# Nanobody edits against a DUF2170 domain-containing protein from Vibrionaceae

This site on a Vibrionaceae DUF2170 domain-containing protein poses a mixed chemical problem: its strands carry hydrophobic side chains among polar ones, and its loops are rich in carboxylates. A binder has to cover the nonpolar surface without leaving buried polar groups short of partners.

Target sequence: MWNAKELAQSLNSEKFQAEAITESSLSVVVKQHAELPIAMVIQDQFMFAEAILSPVADVHNSDLLNRKLLSVTKYLSLSSFAIEKIDDQLCYVILGESSSSSTLENVELELETLARNALEVAELIEDHNQENEGK

Starting nanobody: QVKLEESGGGLVQAGGSLRLSCAASGSSTSLLLMGWFRQAPGKEREFVADILSAFGLTYYADSVKGRFTIYRDNYKNTVYLQMNSLKPEDTAVYYCNAIGGVPMPQYWGQGTQVTVSS

All structures were computer models, and effects on binding were predicted from them, not measured. Numbering is sequential along each chain and follows no antibody scheme.

Initially, the binder's CDR1 reached target Val41, Lys85 and Asp88, CDR2 surrounded target Gln43 and Phe48, and CDR3 lay across target Ile21, Ala39 and Ile52. Each mutant was made from, and compared with, the best design so far, called the incumbent.

## 1. I51L + I99L

Predicted affinity was much lower with I51L + I99L, and the starting design was retained. Binder Ile51 had grazed target Gln43, while binder Ile99 had rested on target Thr22. The mutant could not be placed reliably, so the cost of these conservative edits went unexplained.

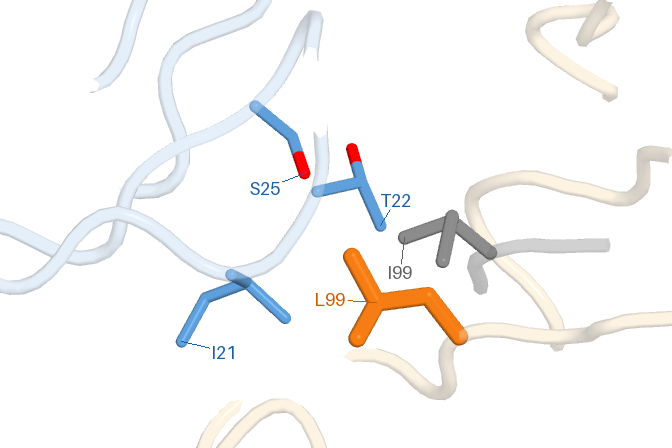
I99L near target Ile21, Thr22 and Ser25, with the old side chain gray, the new one orange and target residues blue. Here and below, any dashes link polar atoms that lie close in one sampled model; the description keeps to bonds found in a majority of the models.

## 2. L33M + L57R

L33M + L57R also lowered predicted affinity sharply and was discarded. Binder Leu33 had contacted target Val41 and Gln43, and binder Leu57 had covered target Gln43, Phe46 and Phe48. No dependable pose emerged. Arginine may have been costly to bury there, or methionine may have fitted poorly.

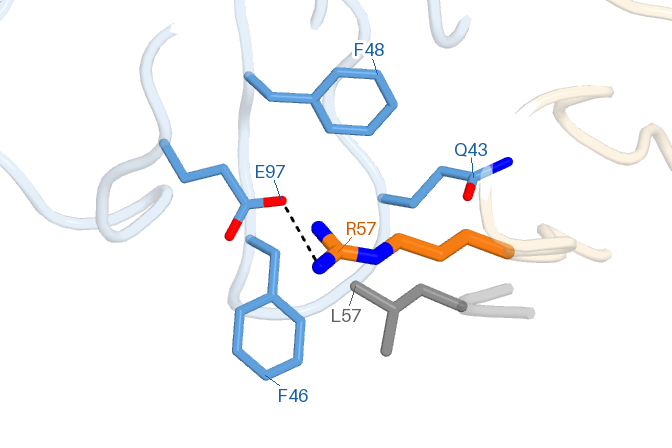
L57R beside target Gln43, Phe46, Phe48 and Glu97.

## 3. L52F + I99V

L52F + I99V gave higher predicted affinity and became the incumbent. Binder Phe52 kept leucine's contacts with target Val41, Gln43 and Phe48, perhaps covering them more fully. The smaller binder Val99 only skimmed target Ile21, Thr22 and Ser25. Binder Leu33 replaced Tyr59 against target Ser24, and binder Thr58 lost its main-chain hydrogen bond with target Asp44. Neither edit could be credited alone.

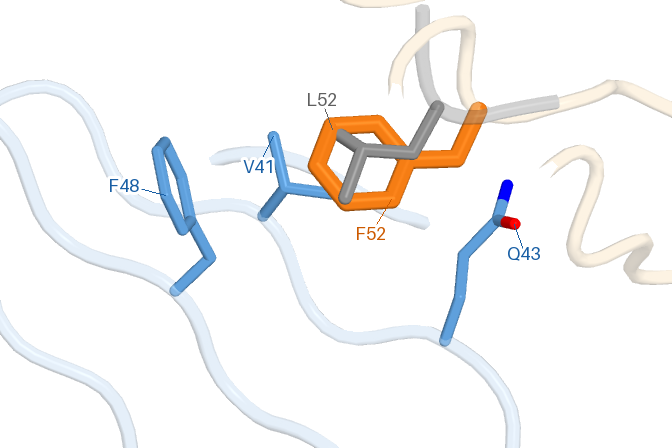
L52F with target Val41, Gln43 and Phe48.

## 4. F52I + T58S

With F52I + T58S, predicted affinity was lower, and the incumbent stood. Binder Ile52 met the same target residues as phenylalanine, but binder Ser58 lacked threonine's backbone hydrogen bond to target Gln43. Binder Ser30 also drew away from target Glu84. Threonine's branched side chain may have helped hold the backbone in position.

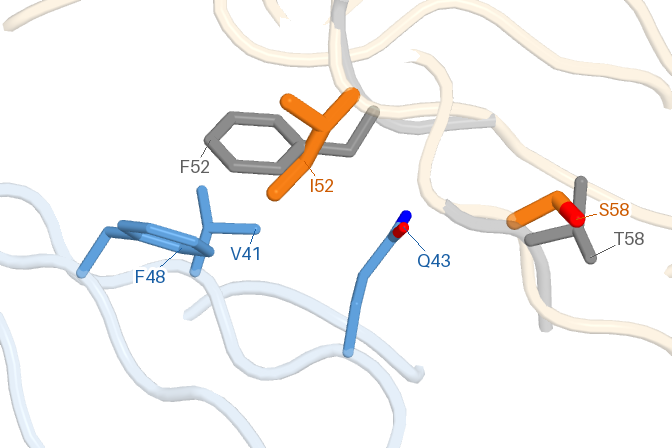
F52I + T58S near target Val41, Gln43 and Phe48.

## 5. F52M + L57Y

Predicted affinity was much higher for F52M + L57Y, and both edits were carried forward. Binder Met52 preserved phenylalanine's contacts and added a backbone hydrogen bond to target Gln43. Where leucine had touched target Gln43 and Phe46, binder Tyr57 also reached target Asp44 and Phe48. Binder Thr58 regained its main-chain pairing with target Asp44, and binder Tyr59 returned to target Ser24. A flexible methionine beside a broad ring plausibly let CDR2 settle more closely.

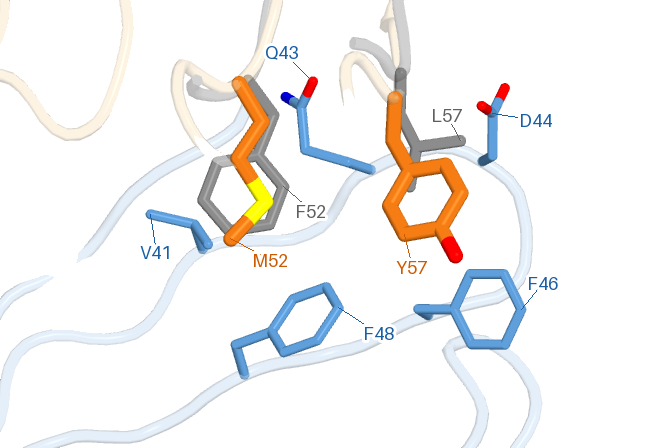
F52M + L57Y among target Val41, Gln43, Asp44, Phe46 and Phe48.

## 6. S28Q + M104E

S28Q + M104E was rejected, its predicted affinity far lower. Binder Ser28 had touched target Lys85 and made a backbone hydrogen bond to target Asp88. Binder Met104 had nestled among target Ile21, Leu26, Ser27 and Ala39. The mutant's pose was uncertain, but a carboxylate would probably suit that largely nonpolar patch poorly.

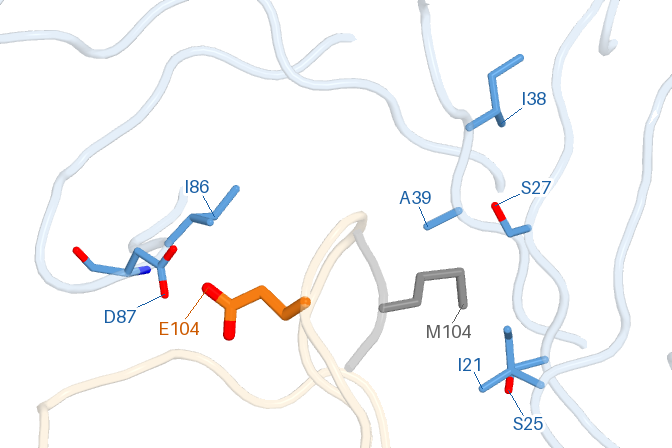
M104E laid onto the earlier pose, near target Ile21, Ser27 and Ala39.

## 7. S28L + D50R

S28L + D50R left predicted affinity much lower and was dropped. Binder Asp50 had hydrogen-bonded to target Ser24 and Gln43, while binder Ser28 had lain by target Lys85 and Asp88. No reliable complex was obtained. Arginine, a long hydrogen-bond donor, may have been unable to replace a compact acceptor, although leucine could also have contributed.

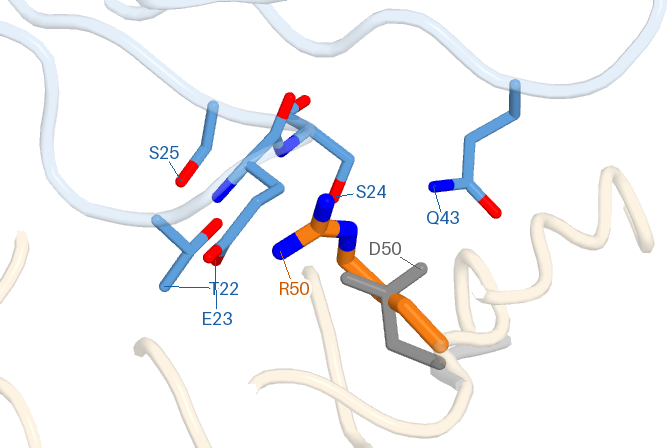
D50R laid onto the earlier pose, near target Glu23, Ser24 and Gln43.

## 8. Y57W + T58S

Much lower predicted affinity ruled out Y57W + T58S. Binder Trp57 kept target Gln43 and Phe46 but lost Asp44 and Phe48. Binder Ser58 still bonded to target Gln43, though no longer to Asp44. Binder Tyr59 gained a backbone bond to target Gln43 as binder Met52 lost its own, and binder Phe55 left target Phe48. The bulkier ring, the more flexible serine, or both may have unseated CDR2.

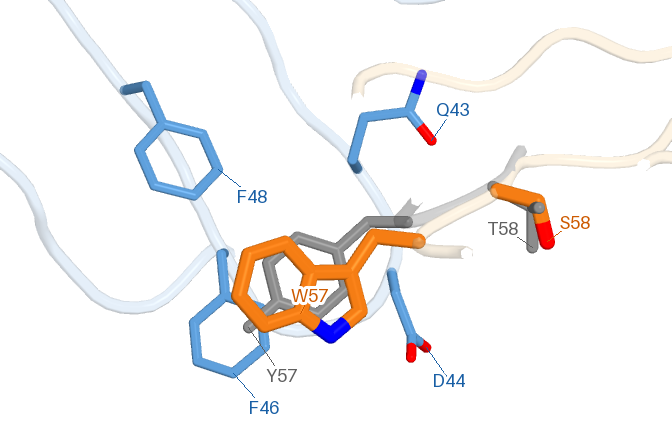
Y57W + T58S with target Gln43, Asp44, Phe46 and Phe48.

## 9. L32A + L33E

For L32A + L33E, predicted affinity was far lower, leaving the incumbent in place. Both binder leucines had leaned on target Val41, with Leu33 also meeting target Gln43. The mutant had no trustworthy placement. Shortening one side chain and charging the other probably removed useful hydrophobic cover.

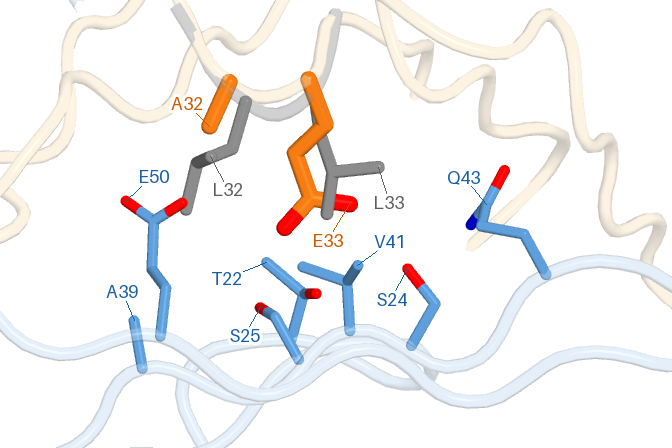
L32A + L33E laid onto the earlier pose, near target Val41, Gln43 and Glu50.

## 10. S28V + P105K

S28V + P105K greatly lowered predicted affinity and was set aside. Binder Val28 lost serine's contacts with target Lys85 and Asp88, and binder position 105 made no lasting contact as either residue. CDR1 gained contacts elsewhere, but binder Met52 lost its bond to target Gln43, and binder Tyr57 and Thr58 lost contacts with target Asp44. These distant changes suggested an indirect effect.

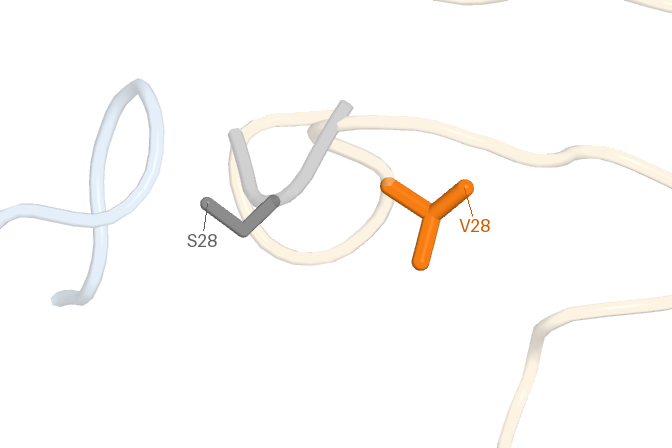
S28V with the old binder laid onto the new pose and no target residue close enough to draw.

## 11. G101H + V102I

Predicted affinity was higher with G101H + V102I, which became the incumbent. Binder Gly101 had scarcely reached target Glu50, whereas histidine hydrogen-bonded to it and lay against target Glu50, Ile52 and Ile86. Binder Ile102 kept valine's contacts with target Pro37, Ala39 and Ile52 and added Ile38. Together, the edits appeared to fill spare room while giving a carboxylate a partner.

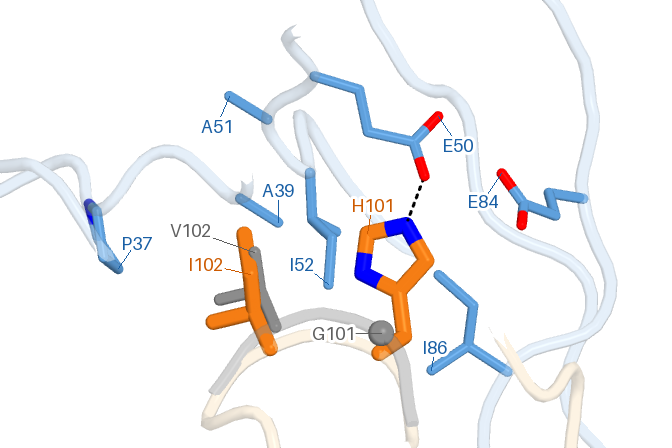
G101H + V102I among target Pro37, Ala39, Glu50, Ile52 and Ile86.

## 12. S30G + F55A

S30G + F55A left predicted affinity essentially unchanged and was not adopted. Binder Ser30 had only brushed target Glu84, Lys85 and Ile86, while glycine formed a main-chain hydrogen bond with that lysine. Binder Thr29 gained hydrogen bonds to target Asp88, but binder Ala55 lost the ring's contact with target Phe48. The changes may have cancelled, or each may have mattered little.

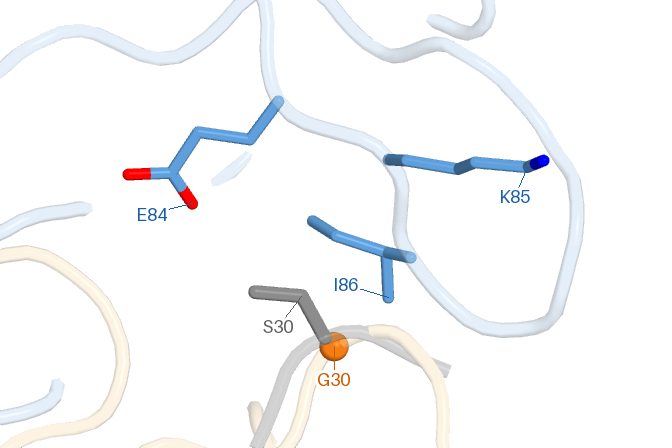
S30G beside target Glu84, Lys85 and Ile86.

## 13. M52F + Y59F

M52F + Y59F had much lower predicted affinity and was discarded. Binder Phe52 added contact with target Val41 but lost methionine's backbone bond to target Gln43. Binder Phe59 stayed against target Glu23 and Ser24 and gained a backbone bond to Gln43. Binder Tyr57 and Thr58 both lost contacts with target Asp44. Phenylalanine at 52 had appeared in an earlier gain, so crowding beside binder Tyr57 or the missing hydroxyl at 59 may have been responsible.

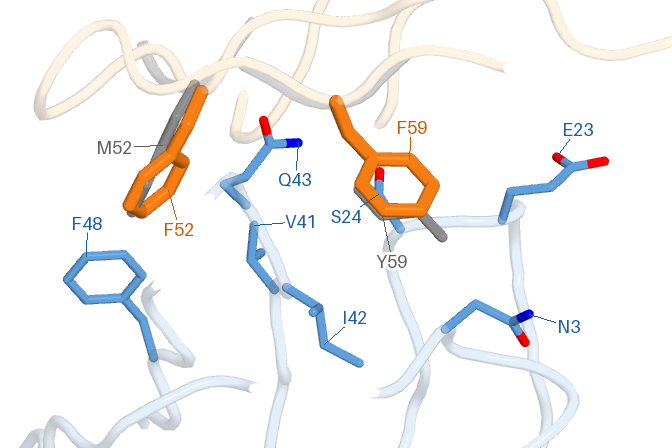
M52F + Y59F near target Glu23, Ser24, Val41, Gln43 and Phe48.

## 14. S28H + N97E

With S28H + N97E, predicted affinity was far lower, and the incumbent remained. Binder His28 lost serine's faint contact with target Asp88, and binder Glu97, like asparagine, hardly reached target Thr22. Binder Met52 lost its bond to target Gln43, and binder Phe55 left target Phe48. Contacts at the edited positions did not explain so large a drop.

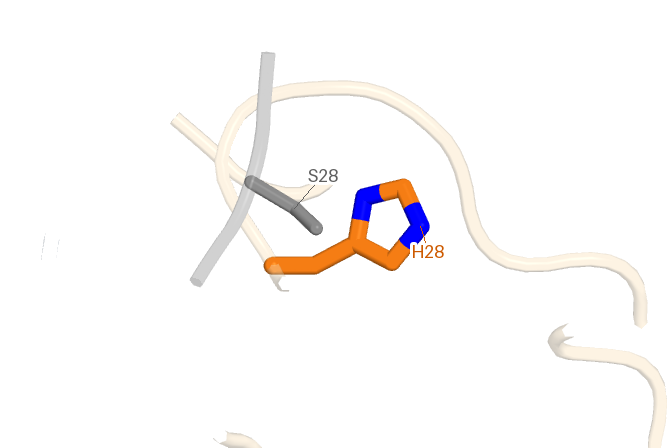
S28H, with no target residue close enough to draw.

## 15. S27K + D50Y

S27K + D50Y produced much lower predicted affinity and was not kept. Binder Lys27, like serine, stayed at the fringe of target Asp88, and it only grazed Asp87. Binder Tyr50 traded aspartate's hydrogen bonds to target Ser24 and Gln43 for contact with target Thr22, which binder Phe37 lost. Binder Met52 no longer bonded to target Gln43, and binder Tyr57 left target Asp44. The new ring probably disrupted this polar network.

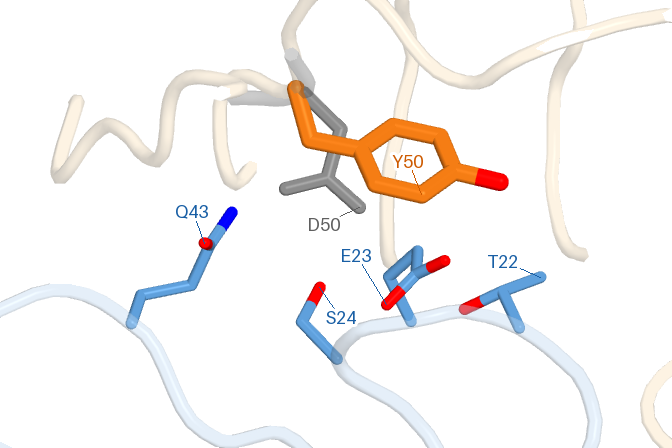
D50Y with target Thr22, Glu23, Ser24 and Gln43.

## 16. T29V + Y59L

Predicted affinity was lower for T29V + Y59L, so the incumbent was retained. Binder Val29 touched target Asp87 more lightly than threonine had. Binder Leu59 gained a backbone bond to target Gln43 but lost tyrosine's contacts with target Glu23 and Ser24, suggesting that a ring covered that loop better. Binder Met52 again lost its bond to target Gln43, and binder Tyr57 its contact with target Asp44.

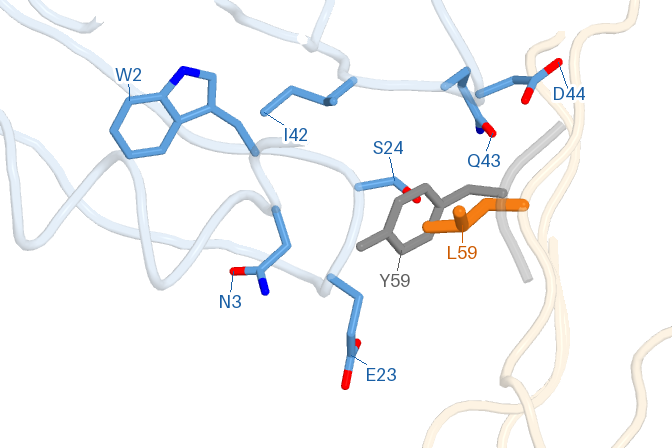
Y59L near target Glu23, Ser24, Gln43 and Asp44.

## The best design and what the predictions favored

Mutant 11 was the best overall. It carried L52M + L57Y + I99V + G101H + V102I relative to the start, and its predicted affinity was much higher, with a confidently modelled interface.

Final sequence: QVKLEESGGGLVQAGGSLRLSCAASGSSTSLLLMGWFRQAPGKEREFVADIMSAFGYTYYADSVKGRFTIYRDNYKNTVYLQMNSLKPEDTAVYYCNAVGHIPMPQYWGQGTQVTVSS

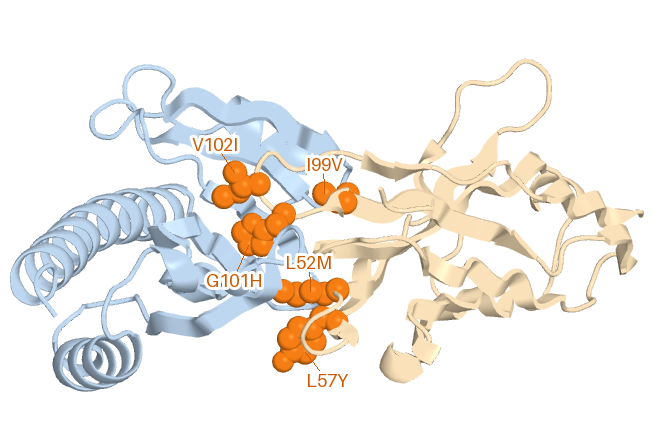
The final complex, with the target pale blue, the binder pale orange and side chains that differ from the start as orange spheres.

Because edits came in pairs, preferences at single positions remained inferences. The predictions favored a CDR2 seated closely on target Gln43 and Asp44. In the binder, this meant a small hydrogen-bond acceptor at 50 (Asp), flexible Met52 together with aromatic Tyr57 over target Phe48, branched Thr58 with its backbone paired to the target, and Tyr59 against target Glu23 and Ser24.

They also favored hydrophobic cover on the strands: binder Leu32 and Leu33 on target Val41, binder Ile102 on target Ala39 and Ile52, and binder Val99 and Met104 on target Ile21. Alongside these, binder His101 offered target Glu50 a hydrogen-bond donor.

The predictions disfavored mutants that placed a charge at binder positions 33, 57 or 104, put a bulky residue at 50, combined Trp57 with Ser58, or replaced Tyr59. Every mutant replacing binder Ser28 also fared poorly, for unclear reasons, whereas binder Ser30 and Phe55 could be trimmed together at little predicted cost.